The binder covered a surface of helices and loops on a haloacid dehalogenase superfamily protein (subfamily IA, variant 3) from Acetivibrio, where exposed hydrophobic side chains lay beside polar and charged ones. All structures and binding outcomes were computed, and none was tested experimentally.

Target sequence: MDKKFEYIVFDLGGVMVELAAYEKMMEWMEHKITLEEFNKKWLLSNAVRSFESGKITPSEFANAIIEEFNLPVSEEEFIKGFMNFIKGFYDGMEDLLKKLSQNYTLACLSNTSELHWSKLCSEYDIESMIKHNFLSYKTGLNKPDKEAFLNVIRALGTEPDKILYFDDNQINVDAARQVGMEAYRVCGCEEVCRVLEELKII

Starting 77-residue minibinder: MKKLSEKEQYELFNFARSLVYYIAFIIKENKEDMSEDELYEEGLEDYKEYASKYDDDPDEDEVEDFFEEIFNFLMSQ

Folding the sequences together gives this model.
């Protein structure tokens, strides 16, 4: 039949997968700085940006953050805590992905790290549900850079208007639209379902 | 600053993370064609527009101060 889209591409965090706030970091720092001061320091960390673009290893990342934030933990303790920021799929998301995969090719496009991806693979079996994964730490391409979206289009070998894209961040939605994808801002499984119903996909 | 719930803290952090990448992208795409002042003004206007979608009563000085810090950091790279 004449379906408009052939591919559905998802962001991970905030769309398919729930992430915890960085409360563990605040506990390790004994709340010596405010959350606002922590957030600023994290956002301006070269180690964080390098890790999400695949330029440093988990060990290098852990040791850089431990030193930068003066954390009273070992490398091993840090890595374990960092991986536990991943809380799993939102309720209903796994069933939705199974249903959609019957008629659509599913992919993800995410600014993410080796550690978070490894937990999604080992504990949540994400690769059994999503066959095409475009991950910043592997590609070196970060959203909202248009090359991150163009890489998806090229790899899938399709016209961009055949791609339905979901992201919880308007900046990324706008970037996807600029390269010709149909894109929507959604947070969690319920909002994904609402858009899919409006589009008569489900 | 008001005390934020765990969910609100995550949403703000996620937005701010995307903002850092966005400003870096704007700088990368336009640094040969635009002056630093033009990049700053364009980036700030875009940042304010996106920030308004997350906070309907923002402190304008705090929004500008945060953007300026990110911008100066990225320009120093």

Binder helix 1 ran from target Y22, W42 and L43 to the loops bearing D145, D168 and N169. Helix 2 lay near target I171, and helix 3 against K40 and L44. Each mutant was compared with the parent sequence, the best design up to that point.

The first substitution was A16M, and the predicted hold on the target was tighter. In helix 1, the alanine had packed against target L43, which the methionine only grazed. Binder S18 gained contact with target I171 and F73 with N46, while helix 2 lost contacts with Q170 and D174. These shifts did not clearly explain the gain. A16M was carried forward.

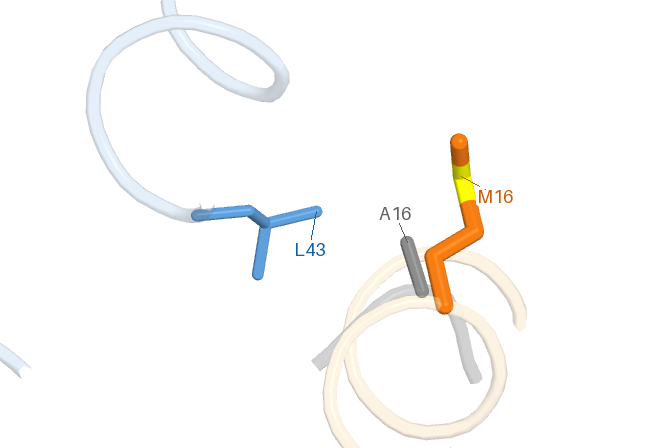
A16M beside target L43, with the old side chain gray, the new one orange and target residues blue. Each close-up shows one of several predicted models, with close polar atoms joined by dashes; the discussion ignores those that don't recur across predictions.

M16F/F73I was introduced next, with no appreciable change in predicted binding. The new phenylalanine packed on target L43. In helix 3, binder F73 had covered target L44, S45, N46 and R49, whereas isoleucine only brushed L44 and R49. A gain at one site may have offset a loss at the other, and the parent sequence was kept.

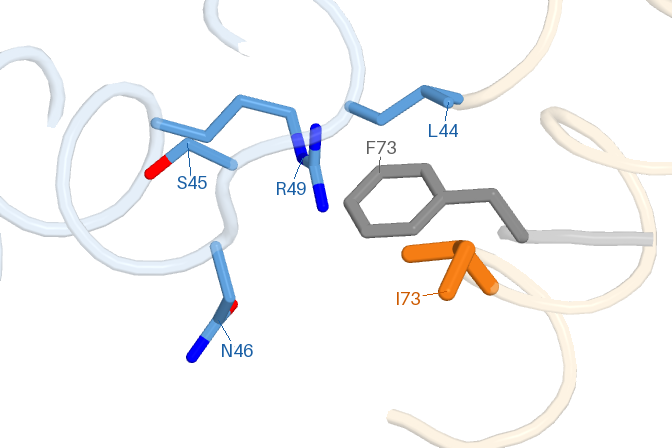
F73I with target L44, S45, N46 and R49.

Carrying E6D, the modelled complex appeared about as stable as that of the parent sequence. Neither acidic side chain made steady contact with the target from this early position in helix 1, which probably made its length unimportant. E6 was retained.

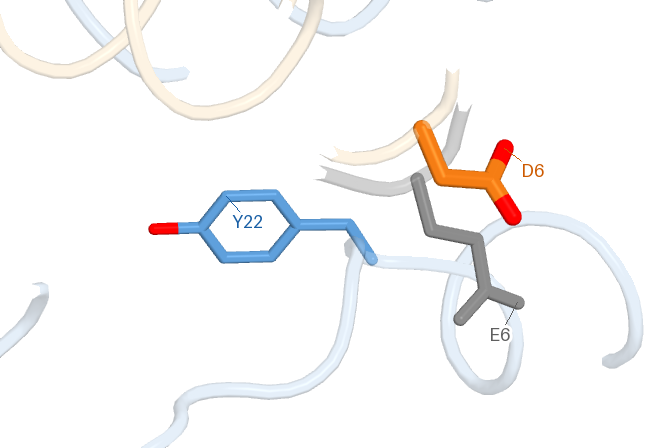
E6D with target Y22.

With L19T, the predicted hold was neither tighter nor looser. The smaller, polar threonine gave up the leucine's packing on target I171, and binder R17 lost its salt bridge to target E52. A new hydrogen bond from binder Y21 to target N111 may have compensated. The substitution was not adopted.

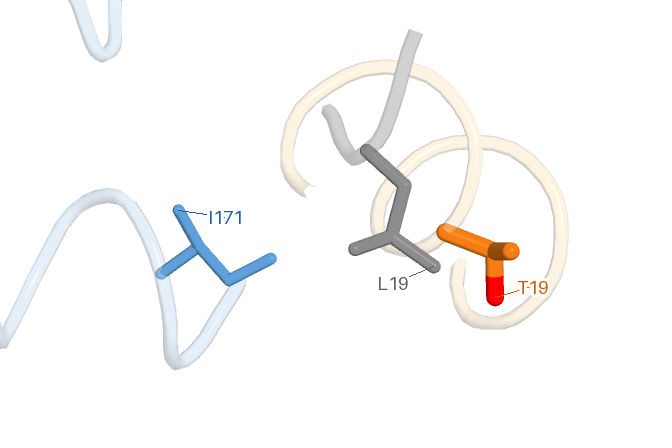
L19T with target I171.

Q77N was made at the binder's C terminus, and predicted binding was essentially unchanged. The glutamine had hydrogen-bonded to target N46, which the shorter asparagine scarcely reached. This terminal bond seemed to contribute little, and Q77 stayed.

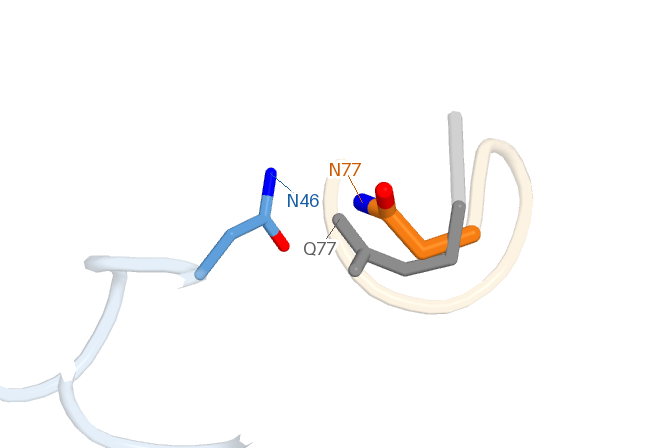
Q77N with target N46.

The L19F/Y54R complex was computed to be about as stable as the parent complex. Phenylalanine preserved the packing on target I171. In helix 2, binder Y54 had hydrogen-bonded to the target Q170 backbone and packed on Q170 and R185, while arginine found no steady partner. The tyrosine's contacts thus seemed replaceable in this background. Neither substitution was kept.

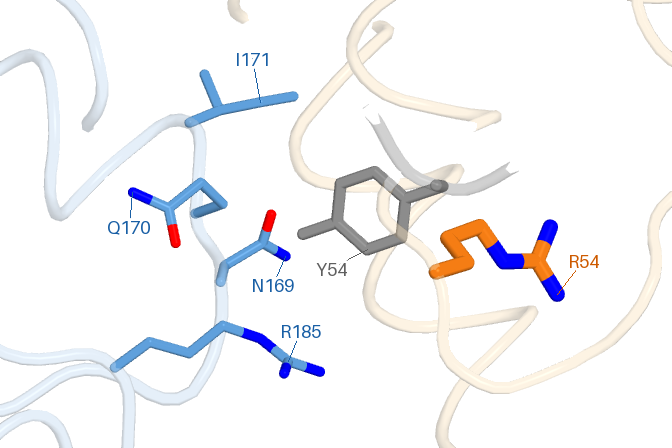
Y54R with target N169, Q170, I171 and R185.

N14S/S18D tightened the predicted hold. Binder N14 had formed a backbone hydrogen bond with target N169, whereas serine lightly touched D168. Aspartate at position 18 kept the serine's hydrogen bond to target N169 and packed against that residue instead of I171. A carboxylate is a strong hydrogen-bond acceptor and may have suited this polar loop, but neither substitution was tested alone. Both entered the parent sequence.

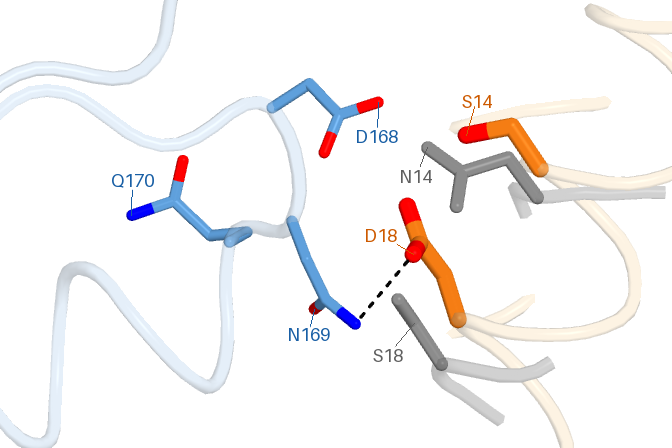
N14S/S18D with target D168, N169 and Q170, the old binder superposed on the new pose.

F66M was made in helix 3, and predicted binding declined. Phenylalanine had packed on target K40, and methionine reached both K40 and E36. Despite that wider reach, a flexible chain may have supported the lysine's aliphatic stem less well than a rigid ring. F66 was retained.

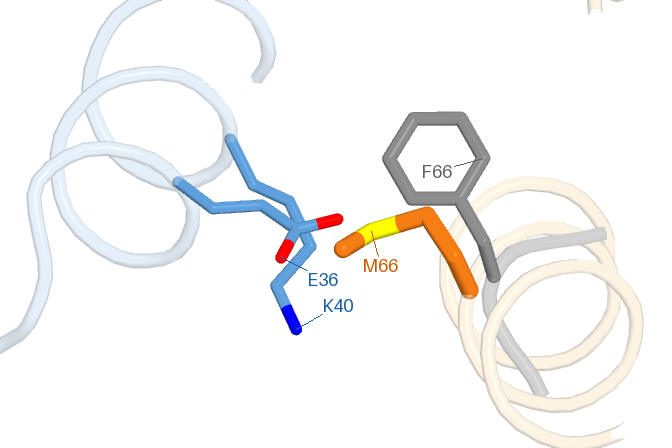
F66M with target E36 and K40.

Carrying Y21F, the modelled complex appeared far less stable than the parent complex. The tyrosine, in helix 1, had lightly touched target N111, K143, P144, N169 and I171, whereas phenylalanine packed on N142. Only a hydroxyl had been removed, suggesting that a polar group helped to seat this residue among the loops, although such light contacts did not explain the size of the loss. Y21 was kept.

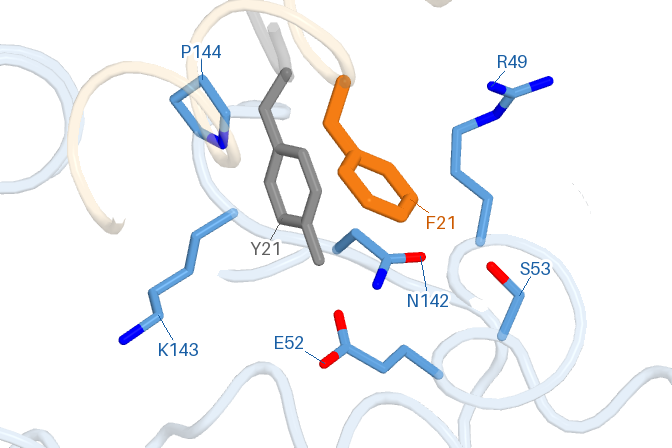
Y21F with target residues including N142, K143 and P144, the old binder superposed on the new pose.

With F25D, the predicted hold was looser. Packing on target I171 was lost, and the aspartate lay against target D145. Exchanging a hydrophobic contact for like-charge repulsion was the likely cause, and the mutant was set aside.

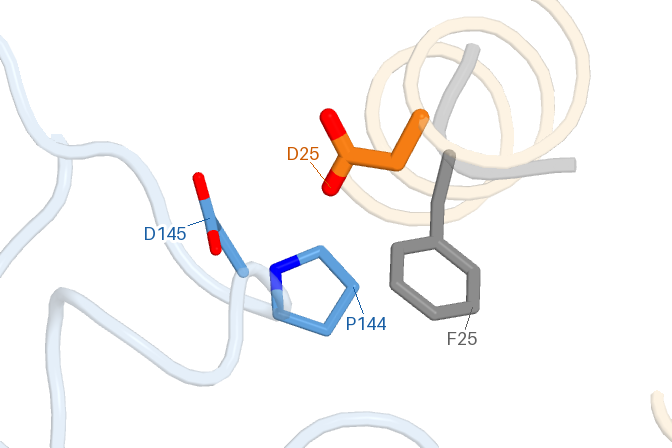
F25D with target P144 and D145, the old binder superposed on the new pose.

Y21V/E69I produced a large decline in predicted binding. Valine packed on target P144 but offered the loops no polar group. In helix 3, isoleucine grazed target L44 and gave up the glutamate's packing and salt bridge with K40. The salt bridge from binder K28 to target D145 also disappeared. Either substitution could have been responsible, and neither was kept.

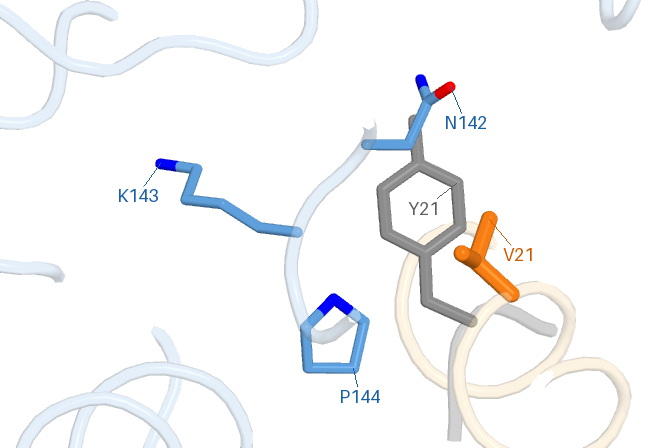
Y21V with target N142, K143 and P144, the old binder superposed on the new pose.

The R17Q complex was predicted to be more stable than the parent complex. Glutamine kept the arginine's packing on target L43 but lost its salt bridge to D168. Binder Y10 gained a hydrogen bond to the target G13 backbone, and D18 moved its hydrogen bond from N169 to the Q170 backbone. The shorter, neutral side chain may have let helix 1 settle more favorably. R17Q was carried forward.

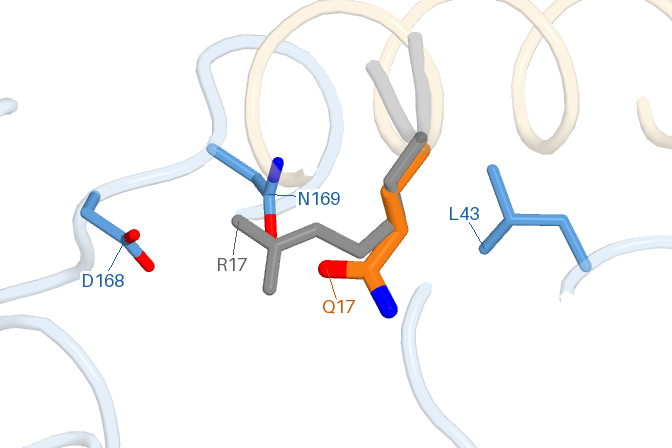
R17Q with target L43, D168 and N169.

L12A/F66Q loosened the predicted hold greatly. In helix 1, leucine had packed on target L35 and E36, while alanine only brushed L35 and N39. Glutamine replaced the ring's packing on target K40 with hydrogen bonds to E36 and K40. These bonds apparently could not make up for the nonpolar contact lost across the two sites, and the parent sequence stood.

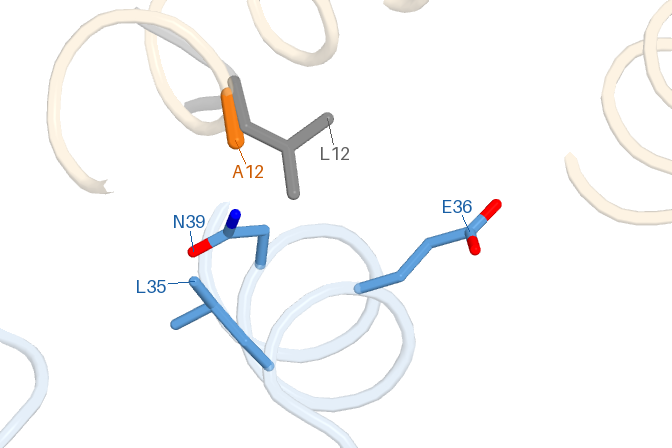
L12A with target L35, E36 and N39.

L12A/Y21D left predicted binding about the same. Alanine again lost the leucine's packing, while binder Q9 gained a hydrogen bond to target E23. Aspartate still packed on target P144 and I171, though without the hydrogen bond that Y21 made to N111 in this parent sequence. Polarity may therefore have mattered more than a ring at position 21. The tolerance of L12A here also pointed to F66Q in the preceding loss. Neither substitution was adopted.

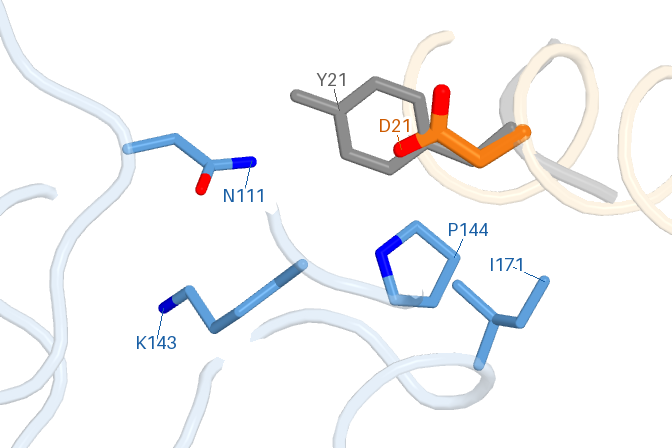
Y21D with target N111, K143, P144 and I171.

Carrying Y50F/F66Q, the modelled complex appeared far less stable than the parent complex. Removing the hydroxyl in helix 2 eliminated a hydrogen bond to the target I171 backbone, and Q66 made no steady target contact. The cost of Y50F could not be separated from that of F66Q, and both were discarded.

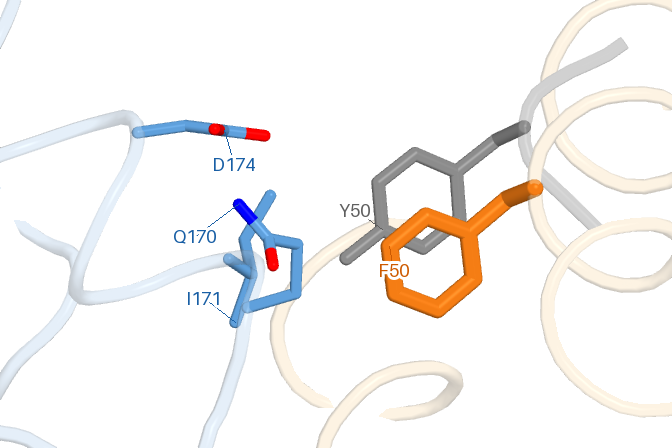
Y50F with target Q170, I171 and D174.

With K3N/F66Q, the predicted hold was much looser. Binder K3, in the N-terminal loop, had only grazed target E23, and neither new side chain engaged the target steadily. The pose shifted, and binder Y10 lost its hydrogen bonds to target G13 and D168. F66Q was never tested alone, but its presence in three large declines suggested that the ring helped to anchor the binder. The mutant was not kept.

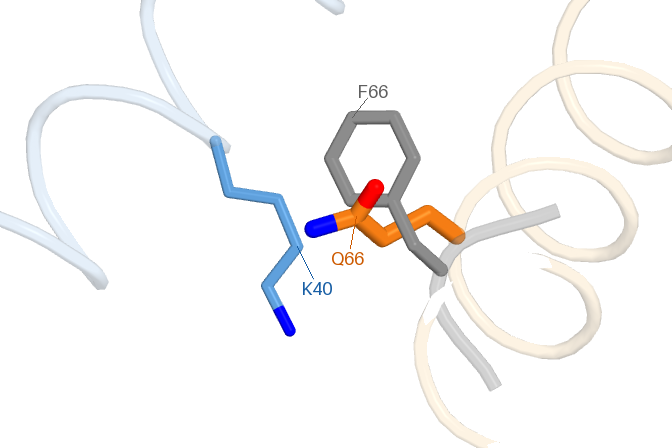
F66Q with target K40.

The best design overall was N14S/A16M/R17Q/S18D. Its modelled interface was confident, and its predicted binding was far better than that of the starting design.

Final sequence: MKKLSEKEQYELFSFMQDLVYYIAFIIKENKEDMSEDELYEEGLEDYKEYASKYDDDPDEDEVEDFFEEIFNFLMSQ

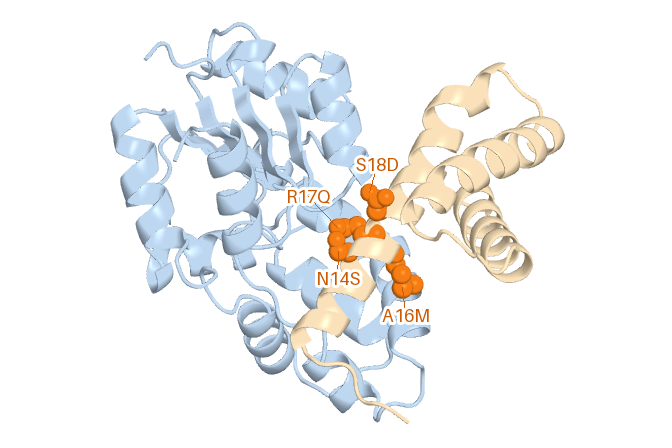
The final complex, with the target pale blue, the binder pale orange and side chains that differ from the start as orange spheres.

The predictions favored nonpolar packing on the target's helical face, with binder M16 against E36, N39 and K40, and an aromatic ring at position 66 on K40. Binder F13 on target Y22, W42 and L43, and Y10 beside G13 and D168, also carried the interface but were never varied. Toward the loops, the predictions favored neutral Q17 over arginine, the S14/D18 pair hydrogen-bonding along target D168 to I171, a polar group at position 21 and hydrophobic F25 on I171. Binder E69, paired with target K40, and Y50, bonded to the I171 backbone, seemed worth keeping, although neither was tested alone. The models disfavored an acid at position 25 beside target D145, a purely nonpolar residue at position 21, and a flexible or polar replacement for F66.